# Reshaping a nanobody against a DHH family phosphoesterase

A histidine, set just after a run of three glycines, is the most distinctive residue of this site on a DHH family phosphoesterase. Around it lie short strands and a helical stretch bearing charged and hydrophobic side chains. The binder was a 118-residue nanobody.

The target sequence, which may be one domain of the protein: MEKPERKKELENIYVVCGEDFIDDKIIGAVSTILSTSLPNPEKPLIAYAEVKEEGLAKISARTIDTVTYKGVNLGEIMQVAAEKCQGNGGGHNVAAGAQVPLDKIEDFLKIVNDLVGKQLKGENSGS

The starting nanobody: EVQLVESGGGLVQPGGSLRLSCAASGYSISNYDMGWYRQAPGKGREFVAAIDVLGGTFYADSVKGRFTISRDNSKNTVYLQMNSLRAEDTAVYYCAAGGALFFGPDYWGQGTQVTVSS

Predicted starting complex, target first:
Amino acid sequence: MEKPERKKELENIYVVCGEDFIDDKIIGAVSTILSTSLPNPEKPLIAYAEVKEEGLAKISARTIDTVTYKGVNLGEIMQVAAEKCQGNGGGHNVAAGAQVPLDKIEDFLKIVNDLVGKQLKGENSGS
Amino acid sequence: EVQLVESGGGLVQPGGSLRLSCAASGYSISNYDMGWYRQAPGKGREFVAAIDVLGGTFYADSVKGRFTISRDNSKNTVYLQMNSLRAEDTAVYYCAAGGALFFGPDYWGQGTQVTVSS
Repeated sequence: MEKPERKKELENIYVVCGEDFIDDKIIGAVSTILSTSLPNPEKPLIAYAEVKEEGLAKISARTIDTVTYKGVNLGEIMQVAAEKCQGNGGGHNVAAGAQVPLDKIEDFLKIVNDLVGKQLKGENSGS
Repeated sequence: EVQLVESGGGLVQPGGSLRLSCAASGYSISNYDMGWYRQAPGKGREFVAAIDVLGGTFYADSVKGRFTISRDNSKNTVYLQMNSLRAEDTAVYYCAAGGALFFGPDYWGQGTQVTVSS
């Protein structure tokens, strides 16, 4: 938590890069725990681990029910964003995961941020 | 090294109940999201239920209301209580640990057969 480049806040999501600090086998547990202490709990958390031996990023996403009631579905977002990045993903509305090529992680995160924003904008406009 | 051993499977009549157990060794289950998956003959492995490190539970729509996942950290064991069983629940049931919740578990048990038949 002391290195700003490992944590960033985009318009609609928090991002935590695990690099060599967080093992891909515990990324789910890490994202679960970190999601309970976000500065803005109504922003979803996207955490990922780098699996350099396989050239992959393994992603875990978490949010809370309040956000899903506003129209956010992380399972759908992970699936759509990962497919656009030559990966795969899925899950539930409050918790989901994905796997993408490591060189696609920045594109993936941008797409996730945009999709969260689009889902949130549809909630109160009747769209 | 993490080892997961399932037990409690068997033959049961439709409408019946079974309780599956998954005993873990090598690590405390408190460090992992845990889950149950199943694979019916000729089909892919599908998600059944999950419990996260904070005790939140999640279920596939096909089992919601009938199955209950729980954990007992003092016994290092995860359970799946299966009620109101149907023929469609017939499958090999696998305990799984690690990965993201609902996606990409790292460790799998050998599986236990559940057969629902009249």

Every structure and every verdict on binding here came from computation, not from experiment. Both chains are numbered sequentially, without an antibody numbering scheme.

At the start, the nanobody's CDR1 touched target I26, and CDR2 lay against target A29, T32, I33 and V94, with a salt bridge from binder D52 to target R62. CDR3 reached from target K25 to the glycine run and H92. Each design was built on, and compared with, the best so far, called the incumbent.

## Design 1: Y32->L

With Y32->L in CDR1, the modelled interface improved. The tyrosine had rested against target I26, whereas the leucine met K25. Binder Y27 also gained contact with K25, and F103 with target G90. A smaller aliphatic group may fit better along the lysine's hydrocarbon stem. This design became the incumbent.

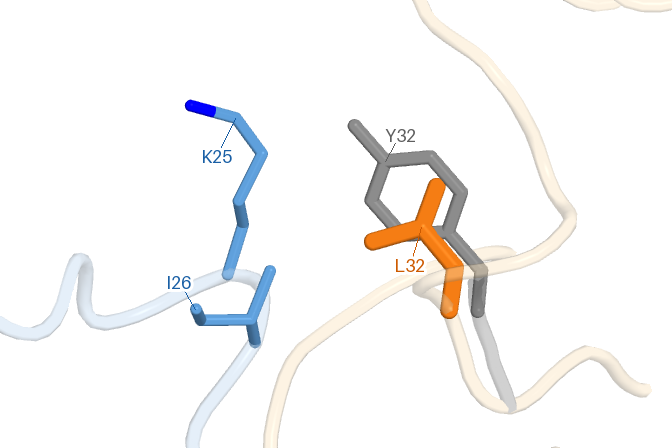
Y32->L beside target K25 and I26, with the old side chain gray, the new one orange and target residues blue. In every panel, a dashed line is a polar contact in that particular model; some don't hold up in repeat predictions, and the text doesn't count them.

## Design 2: F58->Y/F102->V

F58->Y/F102->V ranked far lower, and no reliable binding pose emerged. In the incumbent, F58 of CDR2 touched target V94, while F102 of CDR3 covered target G91, H92 and A95. Valine may be too short to span that patch, but the hydroxyl added at position 58 could share the blame.

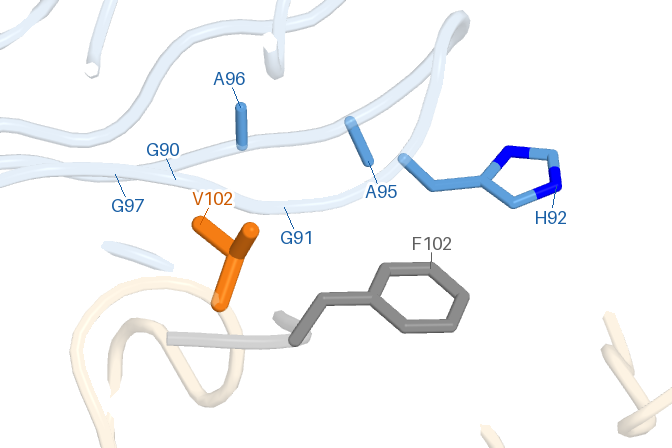
F102->V laid onto the incumbent's pose, near target G91, H92 and A95.

## Design 3: Y27->L/F103->L

The double change Y27->L/F103->L was inferior by the score. In CDR1, L27 lost the tyrosine's steady contact with target K25 and I26. In CDR3, L103 still reached target N88, G89, G97 and A98, but not G90. Other contacts shifted, including binder L101 leaving target A95. Both rings probably supplied useful surface, though their contributions could not be separated.

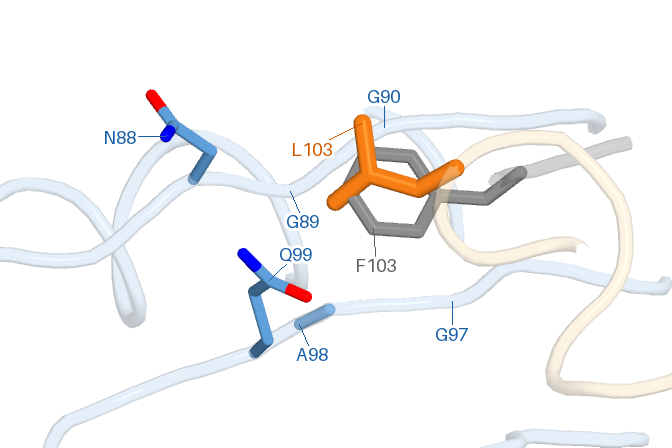
F103->L against target N88, G89, G90, G97 and A98.

## Design 4: G99->L

G99->L, in CDR3, was predicted to impair binding severely. The glycine had formed a backbone-to-backbone hydrogen bond with target K25, and the variant could not be placed with confidence. Such a close approach to the helix probably leaves no room for leucine.

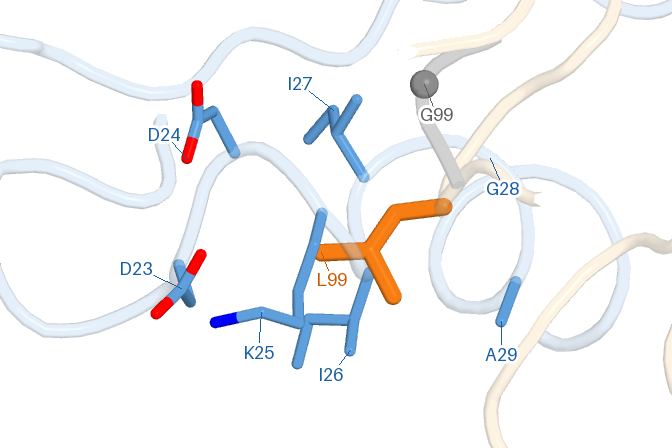
G99->L superimposed on the incumbent's pose, beside target K25 and G28.

## Design 5: N31->V

After N31->V in CDR1, the ranking hardly moved. The asparagine had only grazed target I26 and A29. Valine made firmer hydrophobic contact with I26, but binder F58 lost target V94, and the change was not kept.

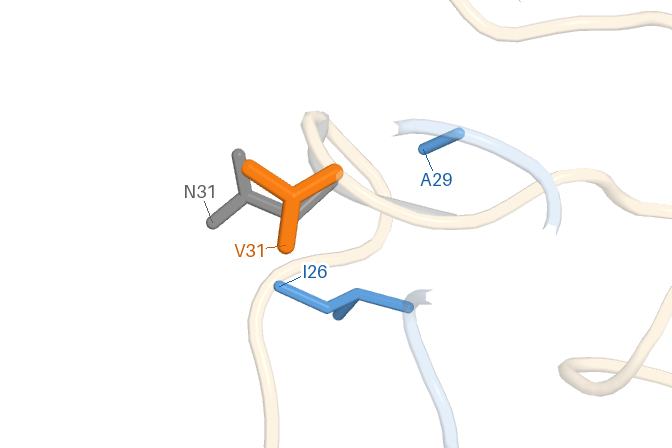
N31->V next to target I26 and A29.

## Design 6: G99->S/F103->D

The modelled interface deteriorated sharply with G99->S/F103->D, leaving no trustworthy pose. Serine added a side chain where the backbone had bonded to target K25. Aspartate put a charge where a ring had covered the largely uncharged N88–G90 and G97–A98 segments of the target. Either could have been responsible.

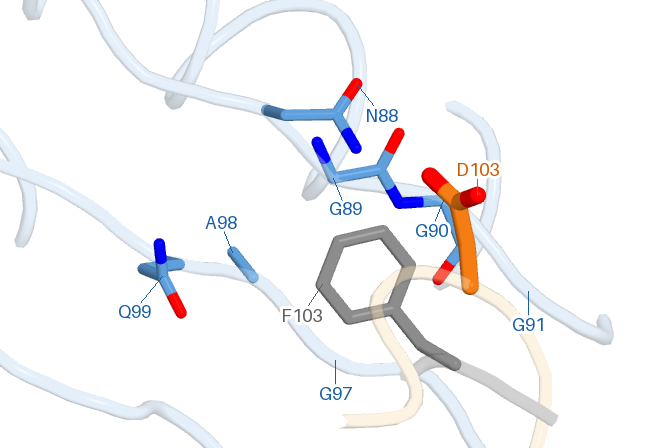
F103->D near target N88, G89, G90, G97 and A98.

## Design 7: F103->Y

F103->Y scored about level with the incumbent. Tyrosine preserved the ring's contacts and added hydrogen bonds to the side chain and backbone of target N88. Those bonds may only have repaid the cost of taking a hydroxyl out of water. F103 stayed.

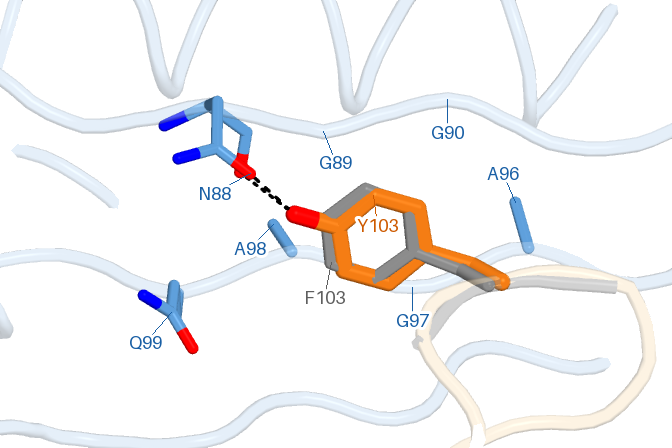
F103->Y with target N88, G89, G90, G97 and A98.

## Design 8: G99->P

G99->P was predicted to destabilize the complex greatly, and its placement was uncertain. Proline adds bulk, restricts the backbone and lacks an amide hydrogen, any of which could disrupt the close pairing that glycine made with target K25.

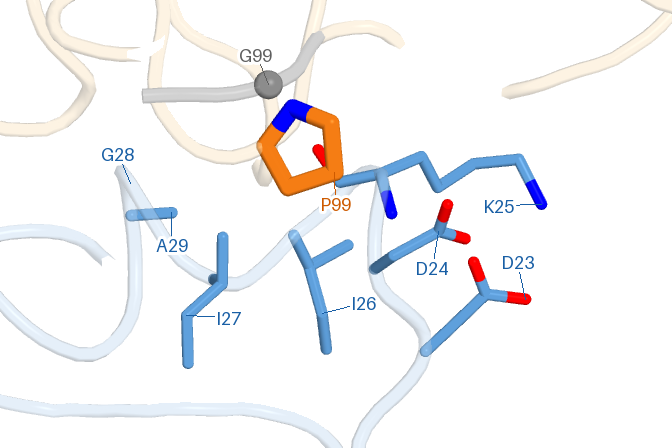
G99->P laid onto the incumbent's pose, beside target K25 and G28.

## Design 9: N31->S

N31->S left the predicted binding essentially unchanged. Like asparagine, serine merely brushed target I26 and A29, as might be expected of a small polar residue at the rim. It was not carried forward.

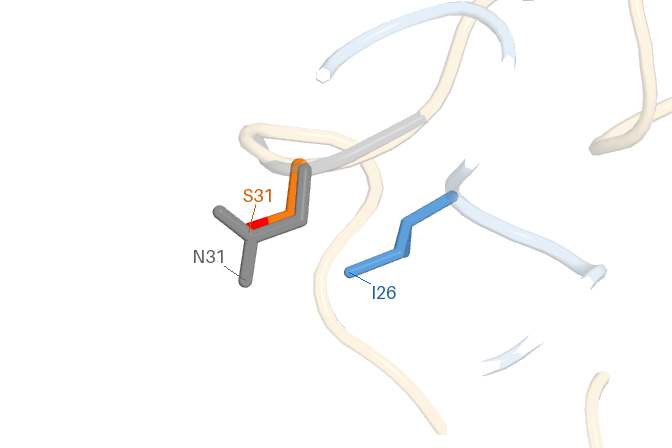
N31->S near target I26.

## Design 10: D33->E

D33->E, in CDR1, ranked higher. The aspartate had touched target G28; glutamate kept that contact and added a hydrogen bond to target T32. The extra methylene apparently brought the same charge within reach of a partner. This design, carrying L32 and E33, became the incumbent.

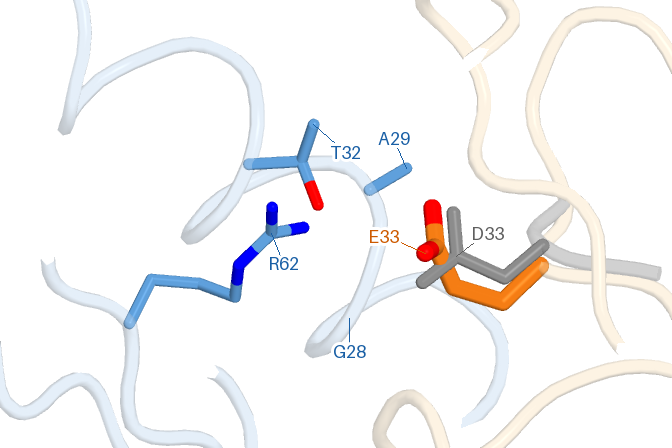
D33->E among target G28, A29, T32 and R62.

## Design 11: D106->Y

D106->Y in CDR3 was neither superior nor inferior by the score. The aspartate had touched target K25 and formed a salt bridge with K58, but sat near the like charge of D24. Tyrosine lay against D24 and K58, while binder G99 lost its backbone bond, by then to target G28. Relief of repulsion may have been offset by these lost polar interactions. The incumbent stood.

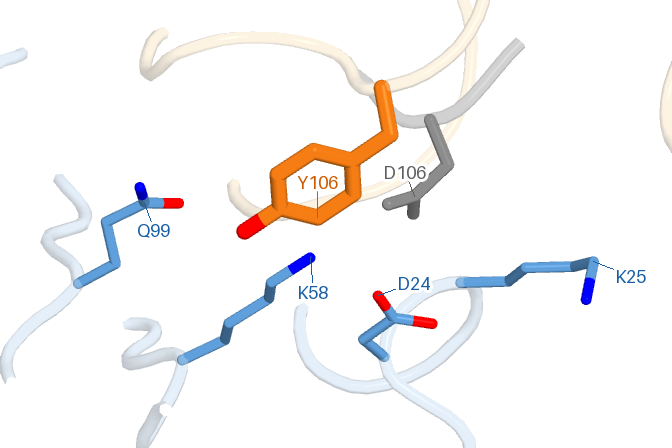
D106->Y beside target D24, K25 and K58.

## Design 12: G99->H/F102->T

G99->H/F102->T ranked much lower and gave no dependable pose. Histidine brought bulk to the backbone contact with target G28, and threonine removed the ring from target G91, H92 and A95. Since G99->L and G99->P had each done great harm alone, this result said little about position 102.

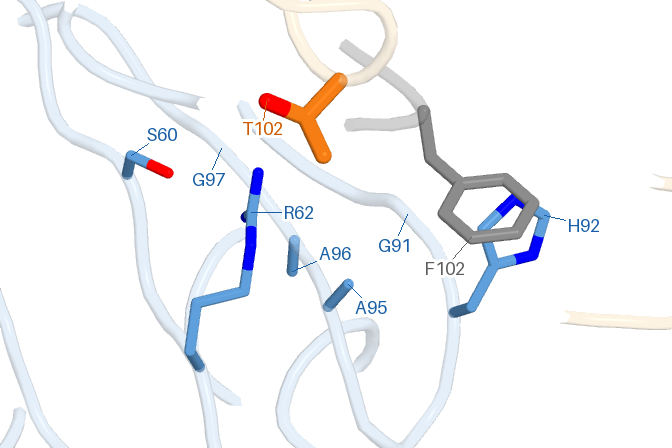
F102->T near target G91, H92 and A95.

## Design 13: A100->N

With A100->N in CDR3, the modelled interface deteriorated. Asparagine kept alanine's contact with target S60 and added hydrogen bonds to the backbone of I59 and A96. However, binder D52 lost its salt bridge to target R62, L101 left A95, and F102 traded G91 for R62. The larger side chain seems to have won its bonds by displacing its neighbours.

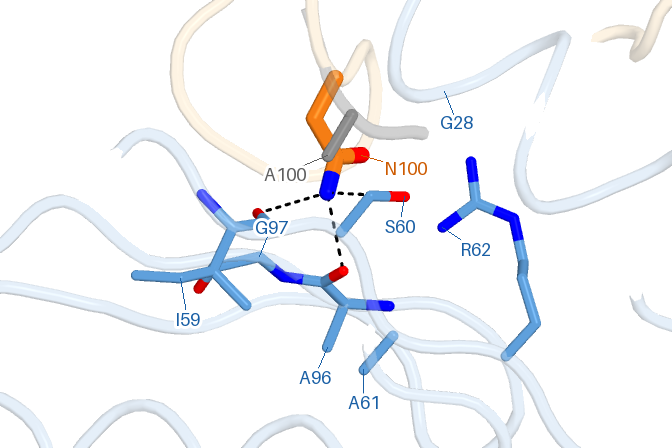
A100->N among target I59, S60, R62 and A96.

## Design 14: G99->W

G99->W brought a steep fall in predicted binding, with no convincing arrangement of the complex. The largest side chain replaced a residue that had bonded to target G28 through its backbone, so crowding was again the likely cause.

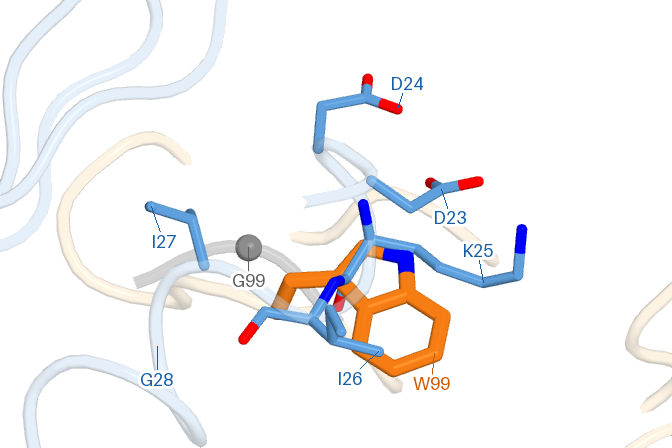
G99->W superimposed on the incumbent's pose, beside target K25 and G28.

## Design 15: N31->H/D106->N

N31->H/D106->N was predicted to stabilize the complex. H31 only skimmed target I26 and A29, as asparagine had. N106 stayed against target K25 and gave up the K58 salt bridge, but replaced repulsion from D24 with a hydrogen bond to it. That bond, which tyrosine had not made, is a plausible source of the gain, although neither change was tested alone. Both entered the incumbent.

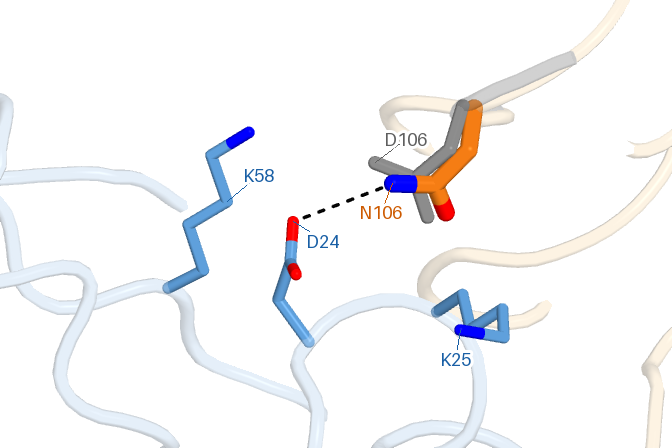
D106->N with target D24, K25 and K58.

## Design 16: G98->E

G98->E in CDR3 was far inferior by the score. Glutamate, like glycine, made only glancing contact with target K25. Binder E33 gained a salt bridge to target R62, but A100 lost S60, and N106 lost both D24 and K25. A charged side chain here probably unsettled the loop.

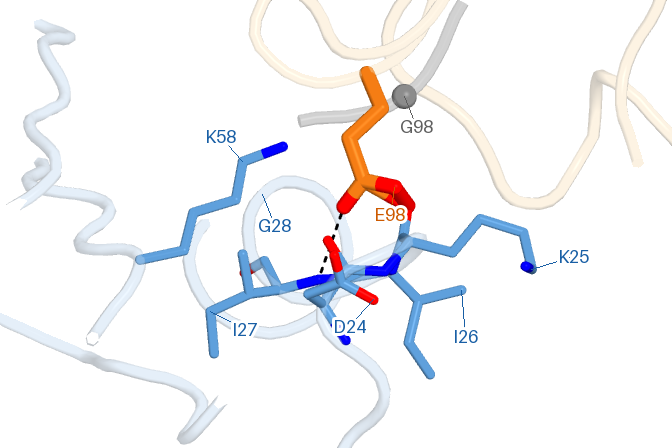
G98->E near target D24, K25 and K58.

## The best design

Design 15 was the best overall, combining N31->H/Y32->L/D33->E/D106->N. It ranked far higher than the starting nanobody, and its interface was predicted with confidence.

Its sequence: EVQLVESGGGLVQPGGSLRLSCAASGYSISHLEMGWYRQAPGKGREFVAAIDVLGGTFYADSVKGRFTISRDNSKNTVYLQMNSLRAEDTAVYYCAAGGALFFGPNYWGQGTQVTVSS

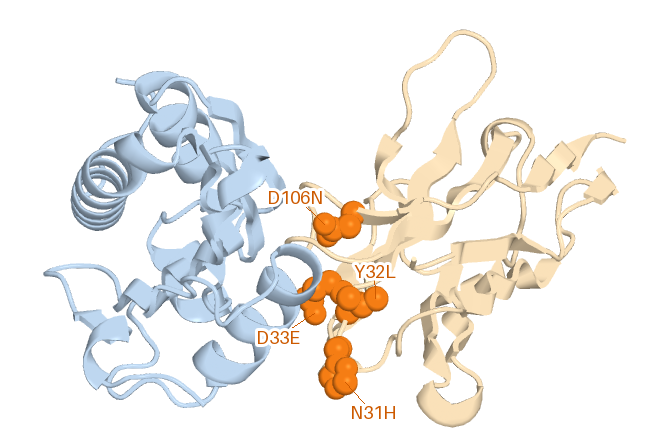
The final complex, with the target pale blue, the binder pale orange and the side chains that differ from the start as orange spheres.

## What this target wants

The predictions favor a CDR3 that approaches the target's helix with bare backbone. Binder G99 bonded to target K25 and G28 in the best design, and every variant that replaced it ranked far lower. Its neighbours did better left small, as G98 and A100.

Further along, the models favor an aromatic ring over the target's glycine-rich strands, with phenylalanine and tyrosine about equal at binder position 103. F102 against target H92 also looks worth keeping, although it was never changed alone.

Around target K25, the favored binder residues were Y27, L32, Y107 and a neutral N106 able to bond with target D24. Binder position 33 preferred an acid long enough to reach target T32, while position 31 was tolerant. In CDR2, D52 paired with target R62, and V53, L54 and F58 supplied hydrophobic contact, though none was tested individually.

The predictions argue against any side chain at 99, glutamate at 98, shrinking the contacting aromatics, and new hydrogen bonds that come at the expense of the surrounding interface.